The target was a bacterial four-helix bundle protein.

Target sequence: MTYQRFEDLPVWQTAAELYELTEDLLDHDAFPATRGFRDQLDRAALSVSNNIAEGFERGTTNELLNFLYIARGSAGEVRSMLTLKARRAAKRPWPAALKEQISTLKSVAESCSRQLRAWADSLQNSDIKGQRHLNDRVRAEAAQKQKSAEFQKKLLRTLPPTHPRRREAEERGEI

Starting nanobody, numbered sequentially along the chain: QVQLVESGGGLVQPGRSLRLSCAASGYSASRLRRAWYRQAPGKQRELVASISYKGDTYYADSVKGRFTISRDNGKNTVYLQMNSLKPEDTAVYYCNVLGGEYWGQGTQVTVSS

The two are predicted to dock like this:
């Protein structure tokens, strides 16, 4: 499924929600965290949506895939940091509302990760299409060379097994 | 786990109104952005409207001024008021949480004379 703008992407909407909920958590007066933890969580959560948007604007499928993996890494970072907070919350009498916010945010980070994986898997398992491909001339040249090479291999295999050209190709591992 | 149930679709004449509802279960859904998407036969699924927990809204250009999204956080329910319906609004409408992971089964809206 293709989209006109990154704002229409369901995974980008999930990543935007991740950041909005992260801001809500960081604004909570009772949330005990160091300044460094707060800064890192903020940057990691924002990085998910930013990398999705950047990958969407790139011109090739390989570039898109790279940014989706980076975004998924950032979602994993958020999940890891929240898992550490959840362990501390289990040992302390934190407000129930705060525990719920941490649990919700962790669930949204997991949703980002699953959606990003599904999208990356879909891109790797489908034909490459649209303006995100290599330029037409380079792509056509590569396809022509591949097609010509496959045709030559098929021709060689129609020769008798004792034919010199077939035997030479087989000895070289070309067929 | 989030479960979503859409209702309110149907067959209506151009210019008429419908109100779609989407009830959600699962406590995390009450604080999450809620959205309506639609998909017409042979077309891509598109975002129609969304609303944050705080009430910030988004509308696709094709529905601005005609559709209104609202939410009742106490009932975990989101609504889409669709006024001045046109034949091009004919589609299956899906409610959604988290932008793509949790979807309802959809409700058919058909606008024809």
């Amino acid at each position: 499924m293709t989209y006109q703008r990154f704002e229409d992407l369901p995974v980008w909407q999930t990543a935007a929600e991740l950041y909005e909920l992260t801001e809500d958590l960081l604004d909570h007066d009772a949330f005990p965290a160091t300044r460094g933890f707060r800064d890192q969580l903020d940057r990691a959560a924002l990085s998910v949506s930013n990398n999705i948007a950047e990958g969407f604007e790139r011109g090739t499928t390989n570039e898109l895939l790279n940014f989706l993996y980076i975004a998924r890494g950032s979602a994993g970072e958020v999940r890891s940091m929240l898992t550490l907070k959840a362990r501390r919350a289990a040992k302390r009498p934190w407000p129930a509302a705060l525990k719920e916010q941490i649990s919700t945010l962790k669930s949204v980070a997991e949703s980002c990760s699953r959606q990003l994986r599904a999208w990356a898997d879909s891109l790797q398992n489908s034909d490459i299409k649209g303006q995100r491909h290599l330029n037409d001339r380079v792509r056509a040249e590569a396809a022509q060379k591949q097609k010509s090479a496959e045709f030559q291999k098929k021709l060689l295999r129609t020769l008798p097994p004792t034919h010199p050209r077939r035997r030479e190709a087989e000895e070289r591992g070309e067929i | 786990q989030v479960q979503l149930v859409e209702s309110g679709g149907g067959l209506v004449q151009p210019g008429r109104s419908l109100r779609l509802s989407c009830a959600a279960s699962g406590y995390s859904a009450s604080r999450l952005r809620r959205a309506w998407y639609r998909q017409a036969p042979g077309k891509q699924r598109e975002l129609v409207a969304s609303i944050s927990y705080k009430g910030d809204t988004y509308y696709a250009d094709s529905v601005k001024g005609r559709f209104t999204i609202s939410r009742d956080n106490g009932k975990n329910t989101v609504y889409l008021q669709m006024n001045s319906l046109k034949p091009e609004d004919t589609a299956v409408y899906y409610c959604n949480v988290l932008g793509g992971e949790y979807w309802g089964q959809g409700t058919q809206v058909t606008v024809s004379s």

All structures and outcomes described here came from computational prediction, and no binding was measured.

Round 1 tested L98F in CDR3, where the backbone of the binder's Leu98 hydrogen-bonded to the target's Thr14 and Gln115. The prediction for this swap was a large drop in binding. The variant could not be placed reliably on the target, so its contacts were unknown. A rigid phenyl ring may have been too bulky for a position whose backbone lay so close to the target helices. The starting nanobody remained the working design.

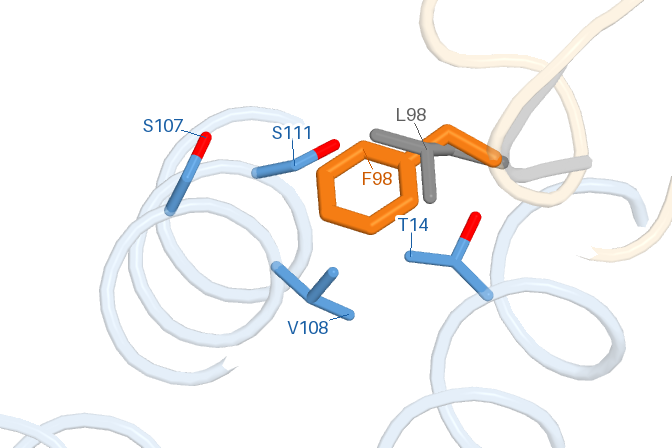
L98F overlaid on the earlier pose near target Thr14, Ser107, Val108 and Ser111, with the old side chain in gray, the new one in orange and target residues in blue. In every panel, a dashed line is a polar contact in that particular model; the discussion ignores those that don't recur across predictions.

Round 2 made the CDR1 swap L32E. The binder's Leu32 only grazed the target's Glu17, Thr104 and Val108. The variant was flagged as probably far looser than the working design and was dropped. No dependable pose emerged. A carboxylate would plausibly be repelled by Glu17 and make a poor neighbor for the nonpolar Val108.

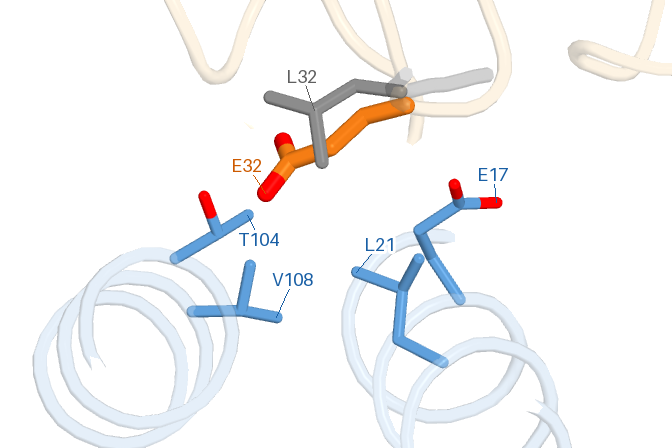
L32E overlaid on the earlier pose near target Glu17, Leu21, Thr104 and Val108.

Round 3 combined L32V/E101R. The binder's Leu32 had the same light contacts, while its Glu101, in CDR3, packed against and hydrogen-bonded to the target's Ser111 and formed a salt bridge with Arg114. Were this pair adopted, the target was expected to be held much more weakly, and it was not kept. The model found no convincing complex. Arginine would replace a salt bridge with two neighboring positive charges, a likely penalty, but its effect could not be separated from that of shortening residue 32.

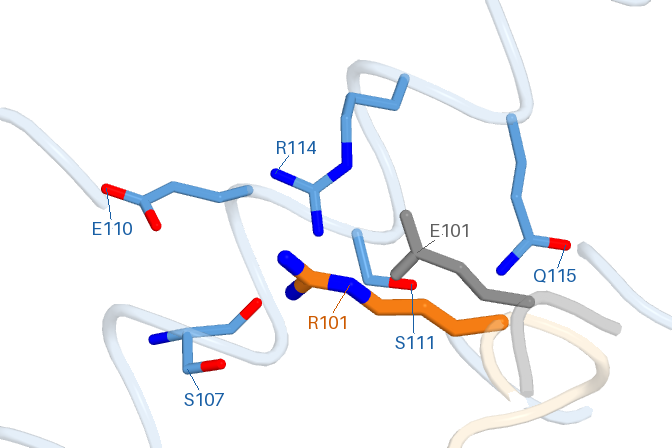
E101R overlaid on the earlier pose near target Ser107, Glu110, Ser111, Arg114 and Gln115.

Round 4 introduced L98Y, replacing the binder leucine whose backbone bonded to the target's Thr14 and Gln115. In this binder, the swap sharply reduced predicted binding and was discarded. As with phenylalanine, the pose was uncertain. The added hydroxyl brought no rescue, which suggested that the aromatic ring common to both residues fitted this site poorly.

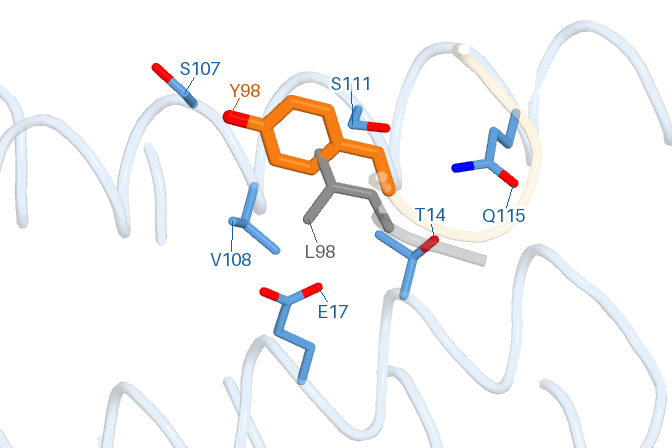
L98Y with target Thr14, Glu17, Ser107, Val108, Ser111 and Gln115.

Round 5 examined S50R in CDR2, where the binder's Ser50 made marginal contact with the target's Gln13. The swap was notable for impairing predicted binding, and serine was retained. No reliable pose was available to show why. One possibility was that the long, charged arginine could not be accommodated in the space beside Gln13.

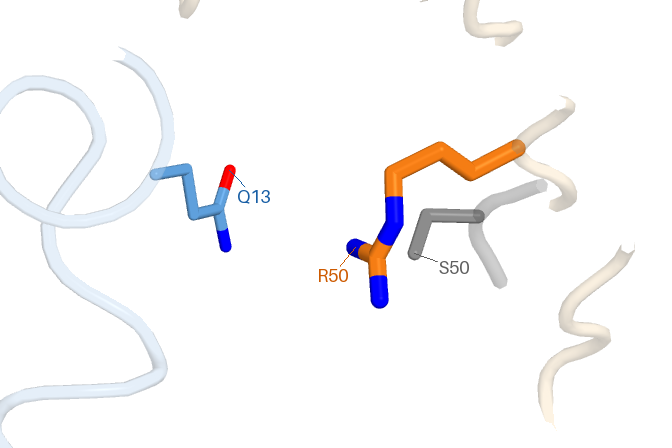
S50R with target Gln13.

Round 6 tested D56S, also in CDR2. The binder's Asp56 had no consistent contact with the target. Grafting the swap onto the working design left its modelled grip essentially unchanged, and it was not carried forward. Ser56 likewise stayed clear of the target, although the backbone of the binder's Gly99 gained a hydrogen bond to the target's Thr14. In this pose, the charge at position 56 appeared to matter little.

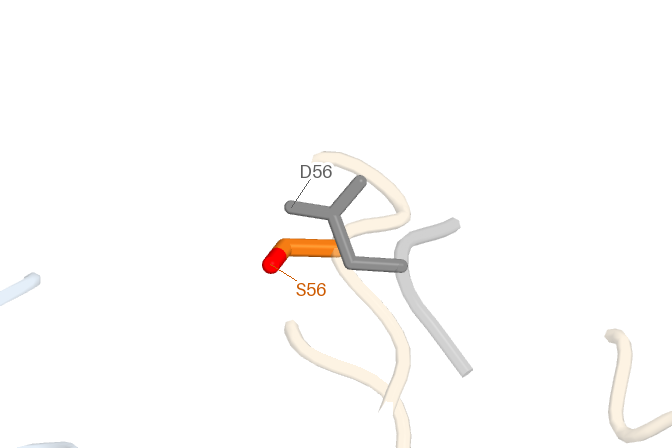
D56S, with no target residue close enough to be drawn.

Round 7 made the CDR3 swap G100Y. The binder's Gly100 brushed the target's Pro10, Thr14 and Gln115. The computed call was that binding went down, so glycine stayed. The variant had no well-defined placement. Glycine takes little room and allows backbone angles that other residues disfavor, and the loop as arranged in this design may have needed one of those properties.

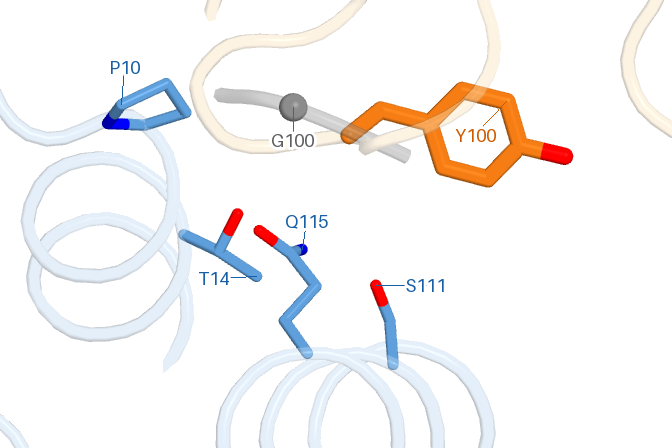
G100Y overlaid on the earlier pose near target Pro10, Thr14, Ser111 and Gln115.

Round 8 paired Y27N/L32N in CDR1. The binder's Tyr27 lay in slight contact with the target's Glu100, and its Leu32 with Glu17, Thr104 and Val108. The pair was marked as probably looser than the working design and was set aside. The complex was again poorly defined. Both swaps replaced largely nonpolar side chains with a small amide, which could have weakened packing against the target or within the loop, but neither could be singled out.

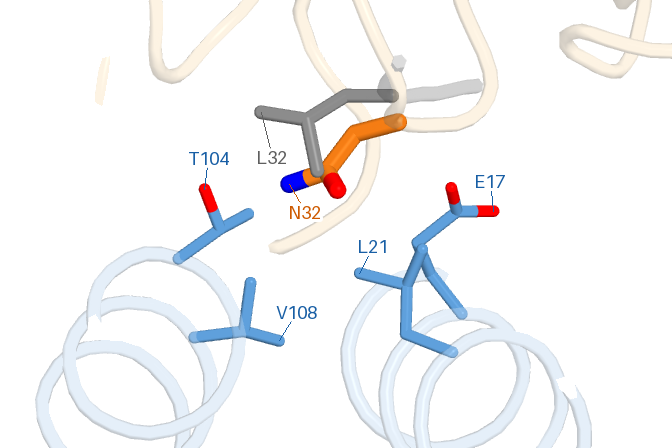
L32N overlaid on the earlier pose near target Glu17, Leu21, Thr104 and Val108.

Round 9 introduced G99H in CDR3, where the binder's Gly99 skimmed the target's Pro10, Val11, Gln13, Thr14 and Gln115. With this swap adopted, the target was predicted to be held far more tightly, and the variant became the working design. His99 packed against Pro10, Gln13 and Thr14 and hydrogen-bonded to the backbone of Gln13 and to Glu17. The imidazole ring probably suited this partly polar surface because it offered both a flat packing face and hydrogen-bonding nitrogens where glycine had no side chain.

The pose also shifted. The binder's Tyr27 now packed against the target's Lys99 and bonded to the backbone of Ala96 and Glu100, while the binder's Arg33 lost its salt bridge to the target's Glu20. Some of the predicted gain may therefore have come from the new seating.

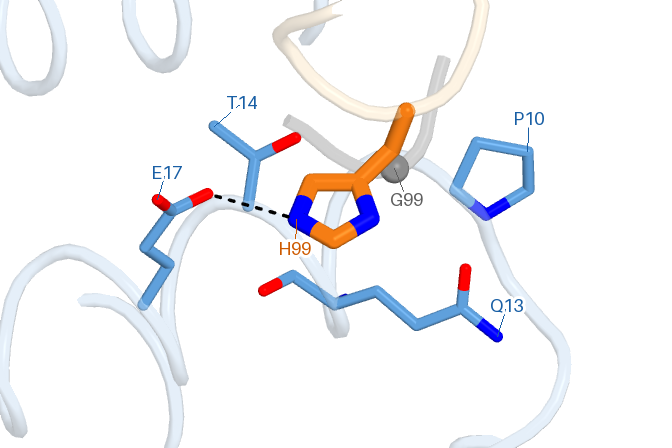
G99H with target Pro10, Gln13, Thr14 and Glu17.

Round 10 applied Y27E/L32S to the His99 design. The binder's Tyr27 bonded to the target backbone at Ala96 and Glu100 and rested against Lys99, Glu100 and Ser103, while its Leu32 packed against the target's Thr104. In this background, the pair greatly reduced modelled binding and was rejected. No trustworthy pose was obtained. Glutamate removed the ring and brought a negative charge near Glu100, and serine removed most of the leucine's packing surface; either could have contributed.

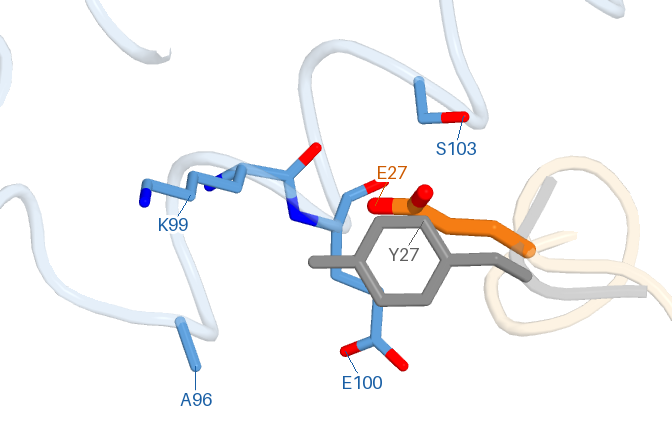
Y27E overlaid on the earlier pose near target Ala96, Lys99, Glu100 and Ser103.

Round 11 tested S30T/Y53H. In CDR1, the binder's Ser30 packed against and hydrogen-bonded to the target's Glu100, which the binder's Tyr53, in CDR2, only just reached. The pair drew attention for strongly impairing predicted binding and was not kept. In a shifted pose, His53 packed against the target's Leu21 and bonded to Asp24, but Thr30 kept only a faint contact with Glu100. Tyr27 also lost its hold on the target's Ala96, Lys99 and Glu100. The new histidine contacts apparently did not offset the CDR1 losses, although the roles of the two swaps were unresolved.

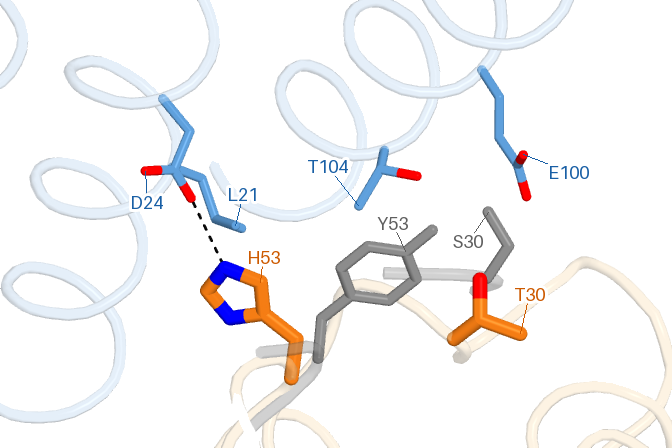
S30T/Y53H with target Leu21, Asp24, Glu100 and Thr104.

Round 12 examined A29F in CDR1. The binder's Ala29 made no persistent contact with the target. Adding the swap to the working design loosened its computed grip considerably, so the working design was unchanged. Phe29 did not engage the target either, yet the binder's Tyr27 lost its contacts with the target's Ala96, Lys99 and Glu100. The effect was probably indirect, with the larger side chain rearranging CDR1 and nothing making up for the loss.

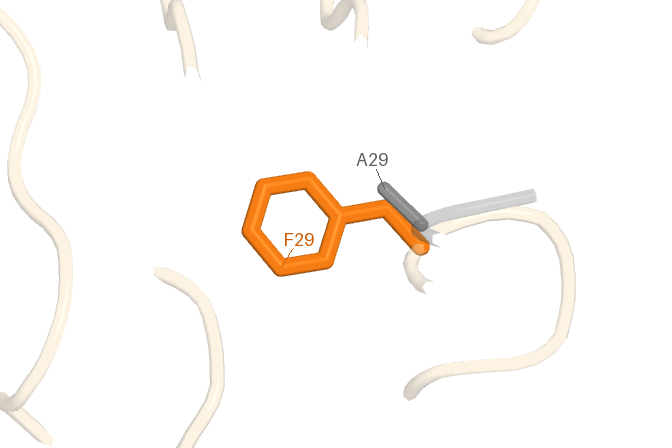
A29F, with the old binder overlaid on the new pose and no target residue close enough to be drawn.

Round 13 combined S30N/L32P. The binder's Ser30 bonded to and packed against the target's Glu100, and its Leu32 rested on Thr104. The prediction was that binding fell steeply, and the pair was dropped. Asn30 preserved the hydrogen bond but not the packing, and Pro32 still rested on Thr104, while Tyr27 again lost its contacts with the target's Ala96, Lys99 and Glu100. Proline's restricted backbone or asparagine's different shape may have altered the loop, even though the local contacts largely survived.

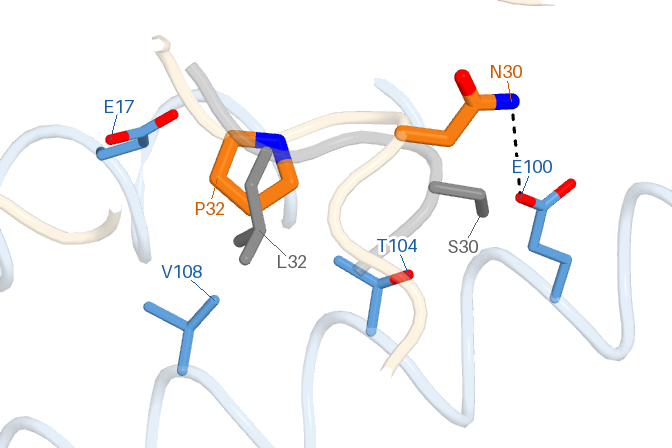
S30N/L32P with target Glu17, Glu100, Thr104 and Val108.

Round 14 brought together A29F/G100Y. In the His99 design, neither Ala29 nor Gly100 of the binder was in regular contact with the target. The pair was flagged as probably tighter than the working design and was carried forward. Tyr100 packed against the target's Arg114 and Gln115, whose long side chains and planar ends can suit an aromatic ring, while Phe29 still made no lasting contact. The pose moved and Tyr27 gave up its contacts with the target's Ala96, Lys99 and Glu100. In exchange, the binder's Arg33 packed against the target's Gln13 and formed a salt bridge with Glu17, and the binder's Ser50 bonded to Gln13.

Each swap had lowered predicted binding when tried separately. Comparison with round 12 showed that Tyr100 was favorable once Phe29 and His99 were present, probably because it supported a seating less reliant on Tyr27. Whether Phe29 was needed remained open, since G100Y alone had been tested only before His99 was introduced.

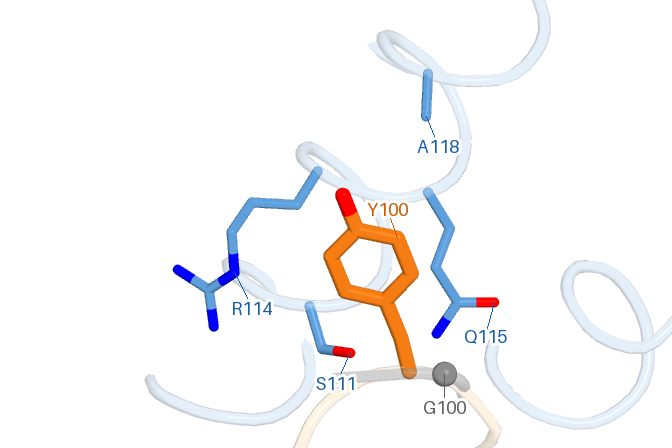
G100Y with target Ser111, Arg114, Gln115 and Ala118, with the old binder overlaid on the new pose.

Round 15 tested S28K/D56R on the new working design. The binder's Ser28, in CDR1, had no stable target contact, and its Asp56 now lay near the like-charged Glu20 of the target. Had the pair been adopted, the target would have been held far more weakly according to the model, so it was left out. The variant could not be docked with confidence. Charge alone would have favored arginine beside Glu20, so the known contacts did not explain the result.

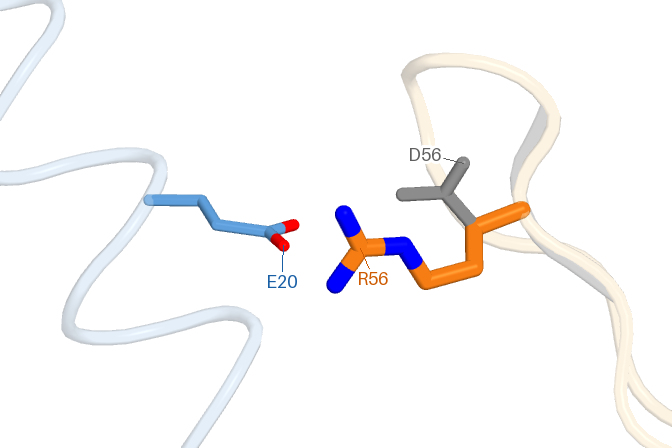
D56R overlaid on the earlier pose near target Glu20.

Round 16 paired D56R/Y58F in CDR2. The binder's Asp56 sat close to the target's Glu20, and its Tyr58 packed against Asp8 and Gln13. In this binder, the pair reduced predicted binding severely and was discarded. No credible pose was found. Loss of the tyrosine hydroxyl beside polar residues may have mattered, but D56R was common to this round and the previous one. That cast suspicion on arginine, perhaps for its bulk, although it was never tested alone.

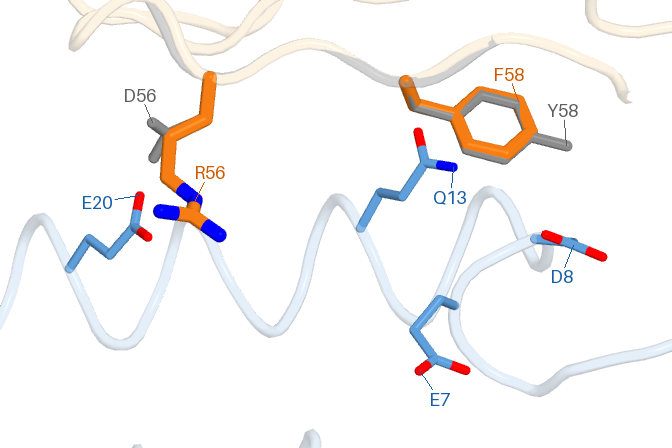
D56R/Y58F overlaid on the earlier pose near target Glu7, Asp8, Gln13 and Glu20.

Round 17 made the CDR1 swap R33M. The binder's Arg33 packed against the target's Gln13 and engaged Glu17 through both a backbone hydrogen bond and a salt bridge. The swap was of interest because it hardly moved predicted binding, and arginine was retained. Met33 kept the backbone bond and packed against both Gln13 and Glu17, while the binder's Arg31 lost its packing against the target's Thr104. The salt bridge thus appeared replaceable by packing from another long, flexible side chain.

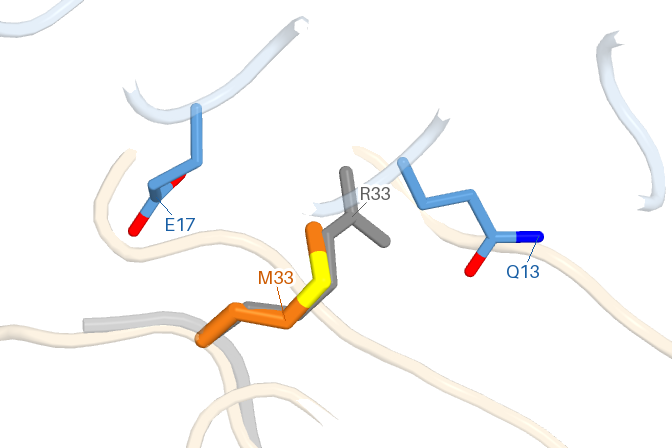
R33M with target Gln13 and Glu17, with the old binder overlaid on the new pose.

Round 18 examined S28K alone, at a binder position with no sustained target contact. Grafting it onto the working design left the predicted grip about the same, and it was not adopted. Lys28 also stayed off the target. This tolerance pointed to D56R as the more likely source of the loss in round 15.

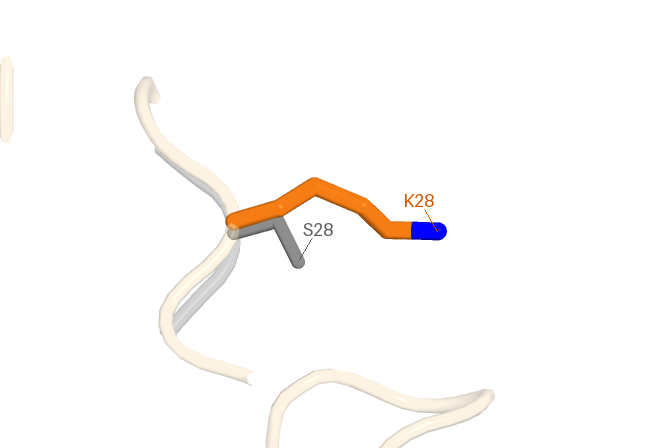
S28K, with no target residue close enough to be drawn.

The best design overall was that of round 14, carrying A29F/G99H/G100Y. It had a confidently modelled interface and was predicted to bind far better than the starting nanobody.

Final sequence: QVQLVESGGGLVQPGRSLRLSCAASGYSFSRLRRAWYRQAPGKQRELVASISYKGDTYYADSVKGRFTISRDNGKNTVYLQMNSLKPEDTAVYYCNVLHYEYWGQGTQVTVSS

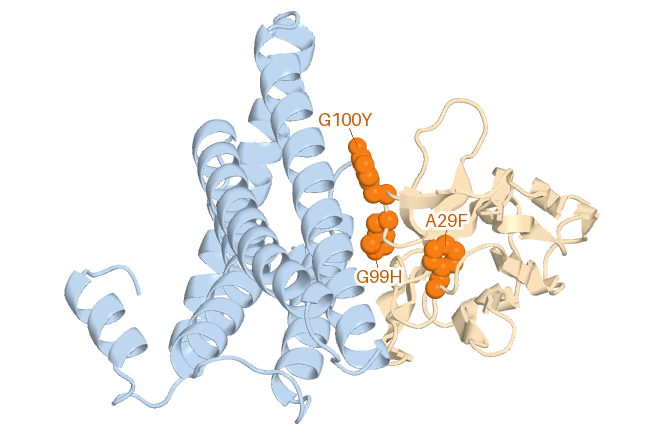
The whole final complex, with the target in pale blue, the binder in pale orange and the side chains that differ from the start as orange spheres.

The predictions favored a binder whose CDR3 engaged two stretches of the target, Pro10 to Glu17 and Ser111 to Gln115. Histidine at binder position 99, a ring able both to pack and to hydrogen-bond at Pro10 and Gln13, gave the clearest gain. Tyrosine at 100 covered Arg114 and Gln115 but was favorable only in the design that also had His99 and Phe29. Leucine was preferred to aromatics at 98, where the backbone bonded to Gln115, and the acidic Glu101 complemented Ser111 and Arg114.

Outside CDR3, the favored design had a long side chain at 33, either arginine or methionine, against the target's Gln13 and Glu17, and a small polar serine at 50 bonding to Gln13. Its Tyr53 lay across the target's Glu17, Glu20, Leu21 and Asp24, and its Tyr58 against Asp8 and Gln13. The binder's Lys54 and Asp61 formed salt bridges with the target's Asp24 and Arg5, though neither was varied.

The predictions argued against aromatics at binder position 98, arginine at 50 and probably at 56, and glutamate at 32. Every variant that replaced Leu32 or reversed the charge of Glu101 fared worse, although mostly alongside a second swap. They also favored judging each swap in the current pose, since disturbing CDR1 appeared costly unless contacts elsewhere took its place.